# Editing a minibinder against a bacterial universal stress protein

The target is a bacterial universal stress protein: MYRRILVPLEHTDYDDAIVSHVRELAKLCHASVVLIHVADGWAARNQHQLVLRESAEMKYDREYLEERADALESAGIVTECVLAGGDPGKEIAAAAEREHCDLVAMSTHGHRGLQDLLRGSVANEVRHHTTVPVLMVRGTPRHLHPA

The starting binder is: NIKKEIEELGNKLFKKFKEIVRFKLAYSPESKLYIIIFVFKYKNDEEGFKISDEVFDIIEENKELFEKLAVSALPEQ

In silico complex, binder last:
């Protein structure tokens, strides 16, 4: 039985399917959830200007994560948020270890699932950097933005 | 009805893949999606990845059901 699930979010409408699925999975397992978003290139920015601009971008990304976490908390699921910067595959694997997760649940984009080179690259990178199992979730996202 | 069609699809896949030990069906009112969870027993992550990808591809062929469904593969503990 899984007890603590790391869920990488893209900060897009594609996140709807993975959040819905993890909600049910966490209920079945009585698991807590850790939501993570990795802002690519975040750590490479100038530190002074990074503080000013990162504050706005970090606030936007953090508010998004907190909104998703509040929805899970409303369903009775203990949920924490992690905002990270850098290479997505390495940061996700490191967070899984640091947060003591026993599952990583990652979304796919419909017909472009694990065979999509871009999506497969992140999932493969996570598998290369941790022994924590990776669950792939596939579903149709509900778009609030243009397809 | 759509729930029965999803149960039939789950049973078909359960019969087709010996690595599937069971499946569970749930409905999420928040997302308005059915959630199907296949529990797999496999020798290693590579085999599990391959089998889950095959299951996902079969489900996606039924485009009308897939629009109302989220599916995953869960390793058995």
């Amino acid at each position: 039985m899984y007890r603590r699930i790391l869920v990488p979010l893209e900060h897009t409408d594609y996140d709807d399917a993975i959040v819905s699925h993890v909600r049910e999975l966490a209920k079945l397992c009585h698991a807590s959830v850790v939501l993570i978003h990795v802002a690519d290139g975040w750590a490479a920015r100038n530190q002074h200007q990074l503080v000013l601009r990162e504050s706005a971008e970090m606030k936007y990304d953090r508010e998004y994560l907190e909104e998703r976490a509040d929805a899970l908390e409303s369903a009775g699921i203990v949920t924490e948020c992690v905002l990270a910067g850098g290479d997505p595959g390495k940061e996700i694997a490191a967070a899984a270890e640091r947060e003591h997760c026993d599952l990583v649940a990652m979304s796919t984009h419909g017909h472009r699932g694990l065979q999509d080179l871009l999506r497969g690259s992140v999932a493969n990178e996570v598998r290369h950097h941790t022994t924590v199992p990776v669950l792939m979730v596939r579903g149709t996202p509900r778009h609030l933005h243009p397809a | 009805n759509i729930k029965k069609e999803i149960e039939e699809l789950g049973n078909k896949l359960f019969k087709k893949f010996k690595e599937i030990v069971r499946f569970k069906l749930a409905y999420s009112p928040e997302s308005k999606l059915y959630i199907i969870i296949f529990v797999f027993k496999y020798k290693n992550d590579e085999e599990g990845f391959k089998i889950s990808d095959e299951v996902f591809d079969i489900i996606e062929e039924n485009k009308e059901l897939f629009e109302k469904l989220a599916v995953s593969a869960l390793p058995e503990q």

Nothing here is measured in an experiment; all structures and binding effects are computational predictions.

## Candidate 1: serine 31 to aspartate, valine 71 to alanine, alanine 73 to threonine

If we introduce these three edits, we see tighter predicted binding. In a binder loop, Asp31 keeps serine's hydrogen bond to target Ser20, adding a salt bridge to target Arg23 and a backbone hydrogen bond to target Arg142. On the binder's third strand, Ala71 keeps the backbone pairing with target Arg138 but sheds valine's packing against it. Thr73, like alanine, only grazes target Leu135 and Met136. The credit cannot be divided from this comparison, and all three edits pass into the new incumbent.

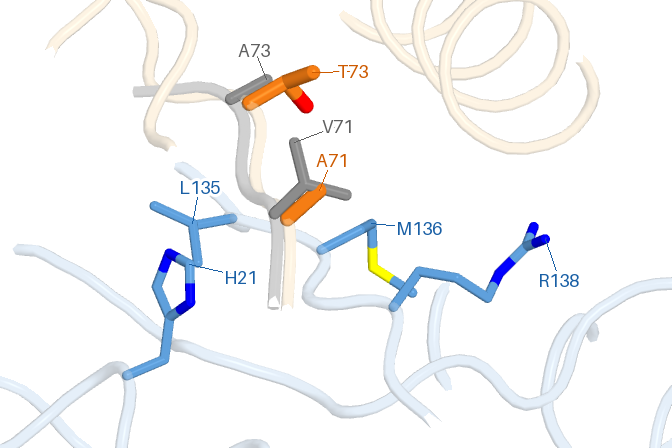
Valine 71 to alanine and alanine 73 to threonine near target His21, Leu135, Met136 and Arg138, with old side chains gray, new ones orange and target residues blue. In every panel, a dashed line is a polar contact in that particular model; the text goes by what most predictions agree on, which may be fewer bonds.

## Candidate 2: tyrosine 27 to histidine

Once this edit is made, the modelled interaction stays about as it is in the incumbent. Either ring, on the binder's first strand, merely brushes target Glu24, so there is probably little to gain or lose. Tyr27 stays.

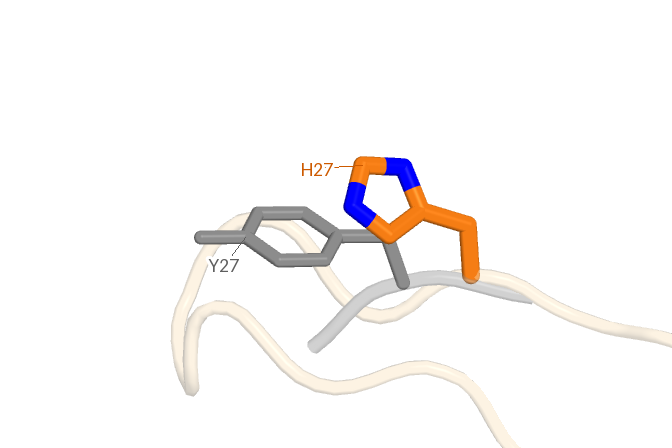
Tyrosine 27 to histidine, with no target residue near enough to draw.

## Candidate 3: phenylalanine 49 to tyrosine, phenylalanine 66 to methionine, leucine 69 to lysine

Adding these edits to the binder is predicted to make binding far weaker. In the incumbent, Phe49 lies against target Ala123, Arg127, Val134 and Met136, Phe66 covers target Arg138 through Thr140, and Leu69 skims target Gly139. The candidate cannot be placed reliably on the target, and no single edit can be blamed. All three are dropped.

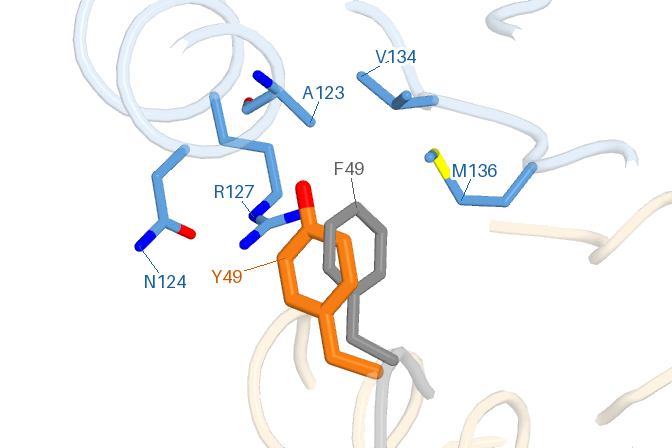
Phenylalanine 49 to tyrosine, overlaid on the incumbent's pose beside target Ala123, Arg127, Val134 and Met136.

## Candidate 4: leucine 74 to alanine

If we introduce alanine here, the computed binding loosens. Leu74, on the binder's third strand, reaches target Tyr2 and Leu135, whereas alanine reaches only Leu135. Binder Ser28 and Glu30 also lose contacts with target Arg23. A methyl group seems too small for this hydrophobic patch, and Leu74 is retained.

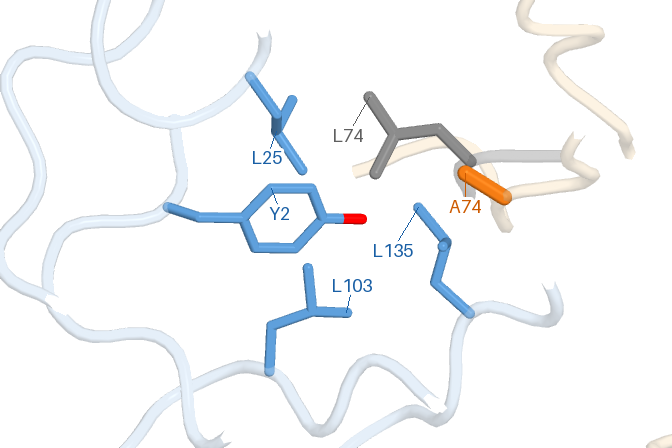
Leucine 74 to alanine among target Tyr2, Leu25, Leu103 and Leu135.

## Candidate 5: alanine 71 to valine

Once valine is restored, the predicted interaction is undermined. Both residues form the backbone hydrogen bond with target Arg138, and valine also presses against that arginine. This reversal isolates one edit from candidate 1 and shows that Ala71 contributes. An extra contact need not help: the branched side chain may crowd the paired strands. Ala71 stays.

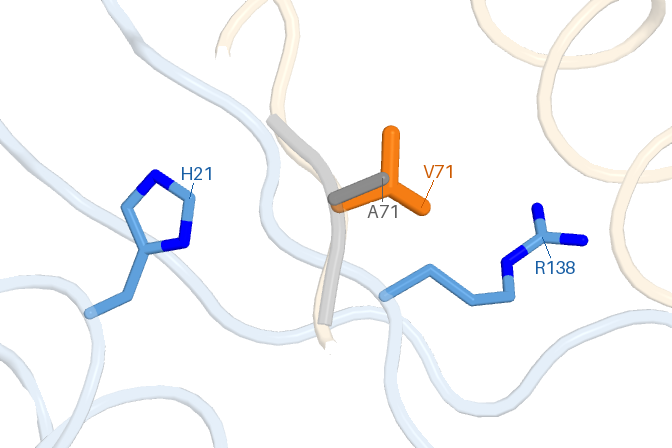
Alanine 71 to valine beside target His21 and Arg138.

## Candidate 6: lysine 32 to glutamate

Adding this edit is expected to make little difference to binding. Lys32, on the binder's second strand, has only a glancing contact with target Arg142. Glutamate could in principle pair with that arginine, but it forms no lasting target contact. The incumbent is unchanged.

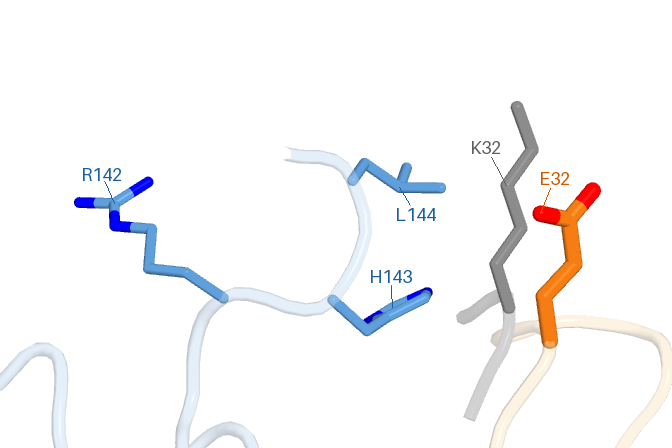
Lysine 32 to glutamate near target Arg142, His143 and Leu144.

## Candidate 7: isoleucine 36 to arginine

If we introduce arginine here, predicted binding becomes much looser. Ile36, on the binder's second strand, hardly meets target His21, so its contacts do not explain why the candidate lacks a dependable bound arrangement. A long, charged side chain may disturb the binder's own fold. The edit is discarded.

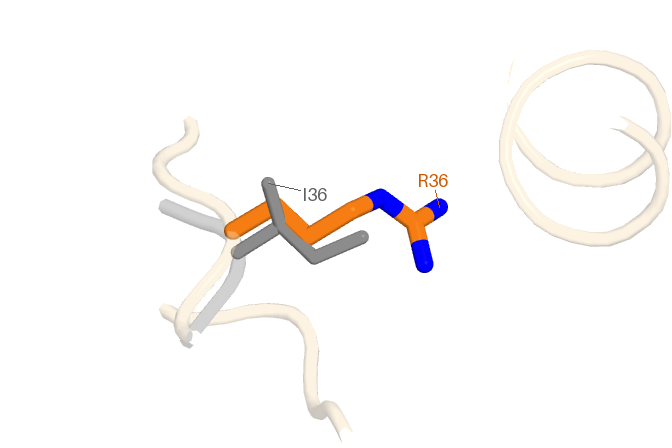
Isoleucine 36 to arginine, overlaid on the incumbent's pose, with no target residue in drawing range.

## Candidate 8: leucine 33 to alanine

Once this edit is made, the modelled interaction is severely undermined. Leu33, on the same strand, only skirts target Ser20 and Arg142, yet alanine leaves the binder's placement uncertain. The leucine may support the fold around the nearby Asp31 loop, though the contacts cannot establish this. Leu33 remains.

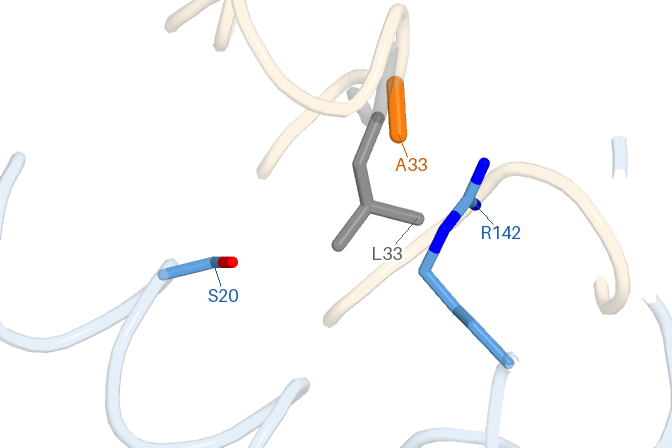
Leucine 33 to alanine, overlaid on the incumbent's pose near target Ser20 and Arg142.

## Candidate 9: serine 28 to alanine, aspartate 31 to glutamate, proline 75 to leucine

Adding these edits leaves predicted binding about the same. Binder Ala28 gives up serine's hydrogen bond to target Arg23 and rests against target Glu24. Binder Glu31 keeps the salt bridge to Arg23, but loses aspartate's hydrogen bonds and approaches the like charge of Glu24. On the third strand, Leu75 replaces a backbone hydrogen bond to target Tyr2 with one to target Val134. Gains and losses may cancel, and none of the edits is kept.

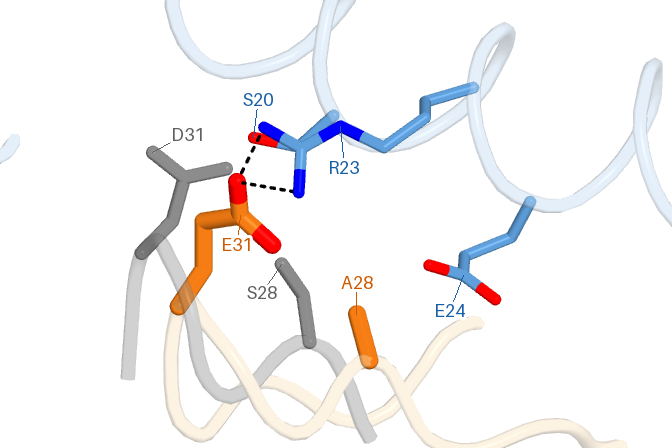
Aspartate 31 to glutamate and serine 28 to alanine beside target Ser20, Arg23 and Glu24.

## Candidate 10: isoleucine 35 to tyrosine, aspartate 45 to asparagine, glutamate 67 to lysine

If we introduce this set, computed binding holds roughly steady. Binder Tyr35 covers target Ser20, His21 and Glu24, as isoleucine does. In the binder's helices, Asn45 loses the contact with target Arg127 and Lys67 loses the one with target His145, each making only faint contacts instead. New packing elsewhere, including binder Phe56 against target Val137, may compensate. The incumbent stands.

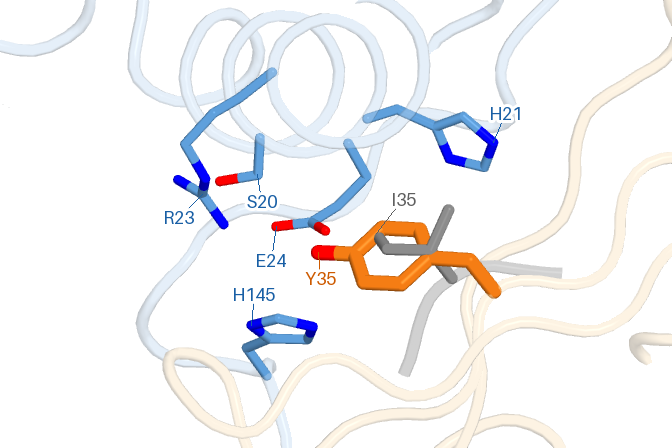
Isoleucine 35 to tyrosine near target Ser20, His21 and Glu24.

## Candidate 11: phenylalanine 49 to aspartate

Once this edit is made, the predicted interaction is strengthened. On the binder's second helix, a ring touching target Ala123, Arg127, Val134 and Met136 gives way to a carboxylate that forms a salt bridge with Arg127. Charge pairing apparently outweighs the lost packing, even though binder Asp57 also loses its bridge to target Arg138. Asp49 joins the incumbent.

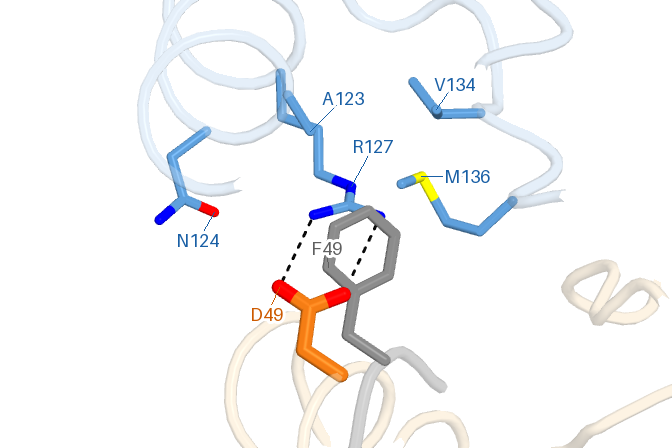
Phenylalanine 49 to aspartate beside target Ala123, Arg127, Val134 and Met136.

## Candidate 12: glutamate 60 to methionine

Adding methionine here is expected to make binding much weaker. Glu60, on the binder's second helix, lies along target Arg138 and forms a salt bridge with it. Methionine offers similar length without the charge, and no trustworthy complex emerges. The acid appears important, and Glu60 stays.

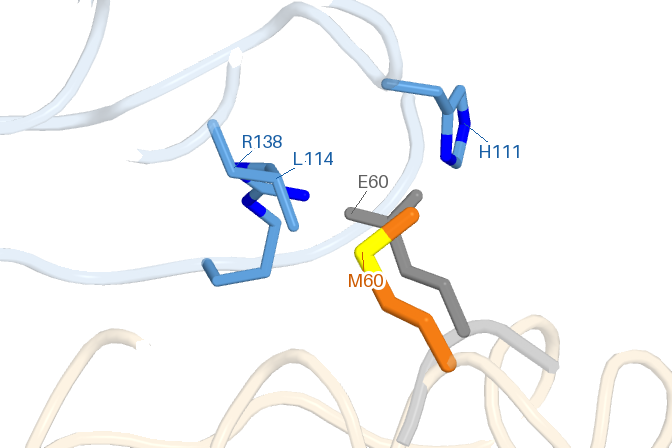
Glutamate 60 to methionine near target His111, Leu114 and Arg138.

## Candidate 13: isoleucine 37 to serine

If we introduce serine here, we see far looser modelled binding. Ile37, on the binder's second strand, sits against target His21, while the serine candidate finds no convincing position on the target. Serine lacks both bulk and the beta branching that favors strands, and either loss could matter. The edit is dropped.

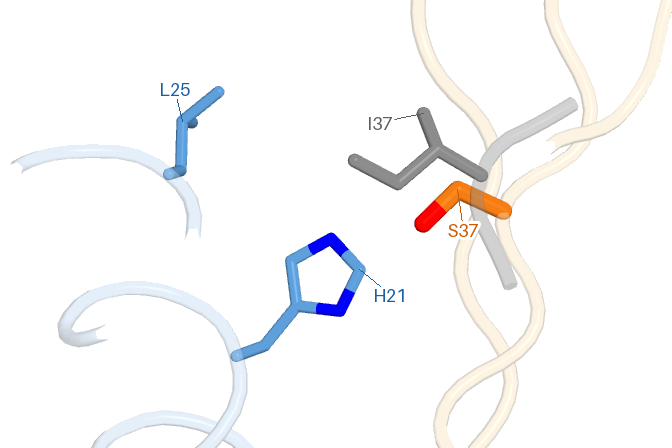
Isoleucine 37 to serine beside target His21 and Leu25.

## Candidate 14: leucine 74 to isoleucine

Once this swap is made, the computed interaction weakens. Both isomers touch target Tyr2 and Leu135, so the contacts do not account for the difference. Leucine's branch, farther from the backbone, may fit the patch more closely. The incumbent keeps Leu74.

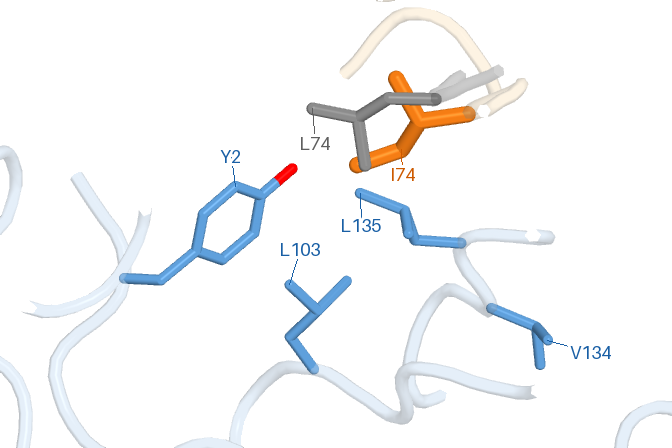
Leucine 74 to isoleucine among target Tyr2, Leu103, Val134 and Leu135.

## Candidate 15: aspartate 45 to phenylalanine

Adding this edit is predicted to make binding tighter. Both residues lean on target Arg127 from the binder's second helix, but a ring offers the arginine a broader surface and possibly a cation–pi interaction, while binder Asp49 already supplies a countercharge. Binder Asp31 and Glu67 also gain contacts with target Arg142 and His145, respectively. Phe45 is carried forward.

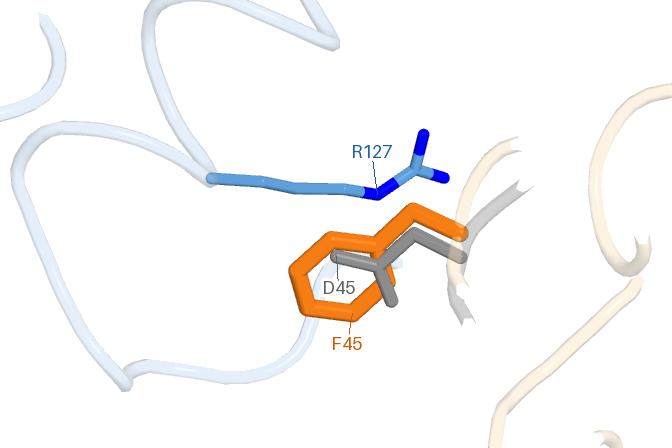
Aspartate 45 to phenylalanine beside target Arg127.

## Candidate 16: isoleucine 37 to threonine

If we introduce threonine here, predicted binding tightens. Packing against target His21 becomes a hydrogen bond to it, and binder Phe56 gains contact with target Met136, although the contacts just gained with target Arg142 and His145 disappear. Serine also has a hydroxyl and fares much worse, so threonine probably succeeds by combining that group with isoleucine's beta branching. Thr37 enters the incumbent.

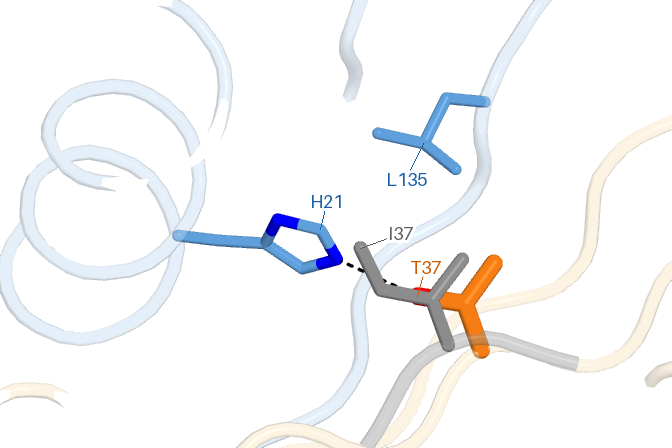
Isoleucine 37 to threonine near target His21 and Leu135.

## Candidate 17: glutamate 60 to aspartate

Once this edit is made, the modelled interaction is greatly undermined. Aspartate keeps the salt bridge to target Arg138 but, one carbon shorter, no longer lies along it. Binder Asp53 loses its own bridge to that arginine, and binder Phe66 loses contact with target Arg138 and Gly139. Taken with the methionine result, this suggests that the position needs both charge and reach. Glu60 is retained.

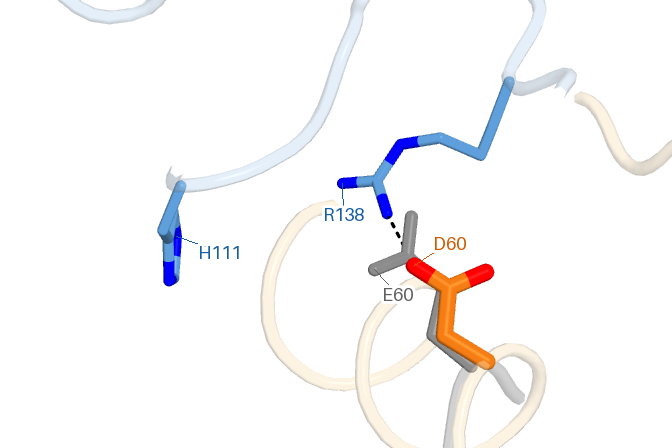
Glutamate 60 to aspartate beside target His111 and Arg138.

## Candidate 18: leucine 74 to alanine

Adding this edit to the present incumbent is expected to make binding far weaker. It again removes the side chain spanning target Tyr2 and Leu135, and this time no reliable placement is found. The direction matches candidate 4, though the contacts do not explain the larger loss. Leu74 stays.

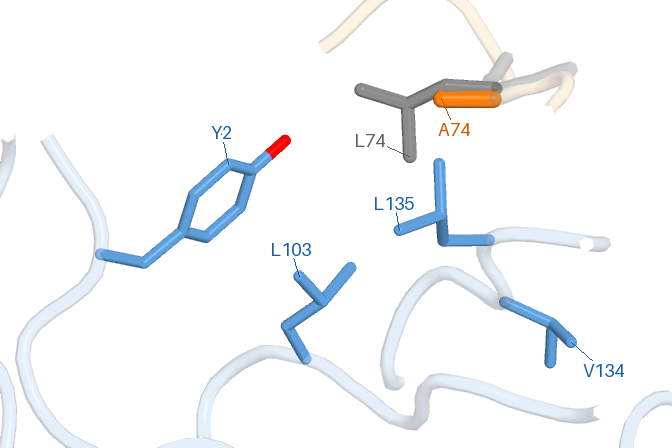
Leucine 74 to alanine, overlaid on the incumbent's pose among target Tyr2, Leu103, Val134 and Leu135.

## Candidate 19: alanine 26 to leucine

If we introduce leucine here, computed binding is essentially steady. Ala26, on the binder's first strand, has no persistent target contact, whereas leucine reaches target Glu24. A hydrophobic touch on a charged residue probably adds little, and the edit is not adopted.

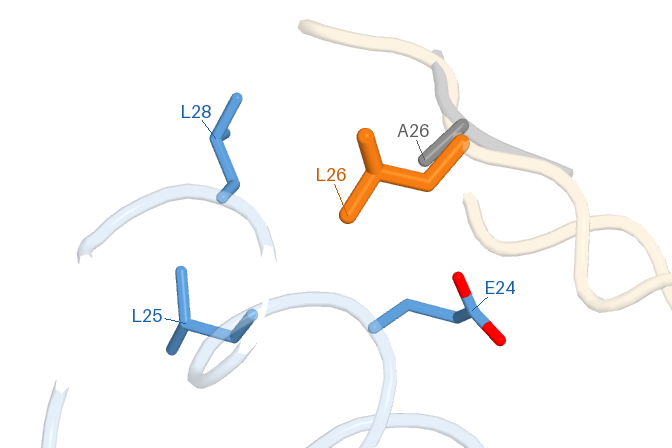
Alanine 26 to leucine near target Glu24, Leu25 and Leu28.

## The final design

Candidate 16 is the best design overall, with far better predicted binding than the start and a confidently modelled interface. It carries serine 31 to aspartate, isoleucine 37 to threonine, aspartate 45 to phenylalanine, phenylalanine 49 to aspartate, valine 71 to alanine and alanine 73 to threonine.

Its sequence is: NIKKEIEELGNKLFKKFKEIVRFKLAYSPEDKLYIITFVFKYKNFEEGDKISDEVFDIIEENKELFEKLAASTLPEQ

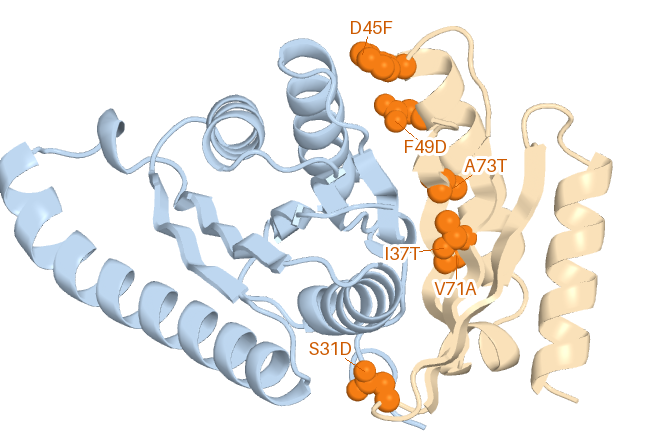
The final complex, with the target pale blue, the binder pale orange and side chains that differ from the start as orange spheres.

## What this target wants from a binder

The predictions favor acids and aromatic rings around two target arginines. In the final model, target Arg138 forms salt bridges with binder Asp53, Asp57 and Glu60 and is flanked by binder Phe56 and Phe66. Position 60 appears to need glutamate's length as well as its charge. Target Arg127 is best served by a ring at binder position 45 and an acid at 49.

Along the binder's third strand, Ala71 and Thr73 pair through the backbone with target Arg138 and Met136. The predictions prefer a small side chain at 71, and leucine at 74 to cover target Tyr2 and Leu135. Target His21 takes hydrogen bonds from binder Ser72 and Thr37 and packing from binder Ile35, with a branched, hydroxyl-bearing residue favored at 37. Binder Asp31 engages target Ser20 and Arg23, although its benefit is never tested alone.

The predictions argue against shortening or neutralizing binder Glu60, putting serine at 37 or valine at 71, and shrinking or reshaping Leu74. They also favor keeping the binder's hydrophobic Leu33 and Ile36, which scarcely meet the target but may hold the binder in shape.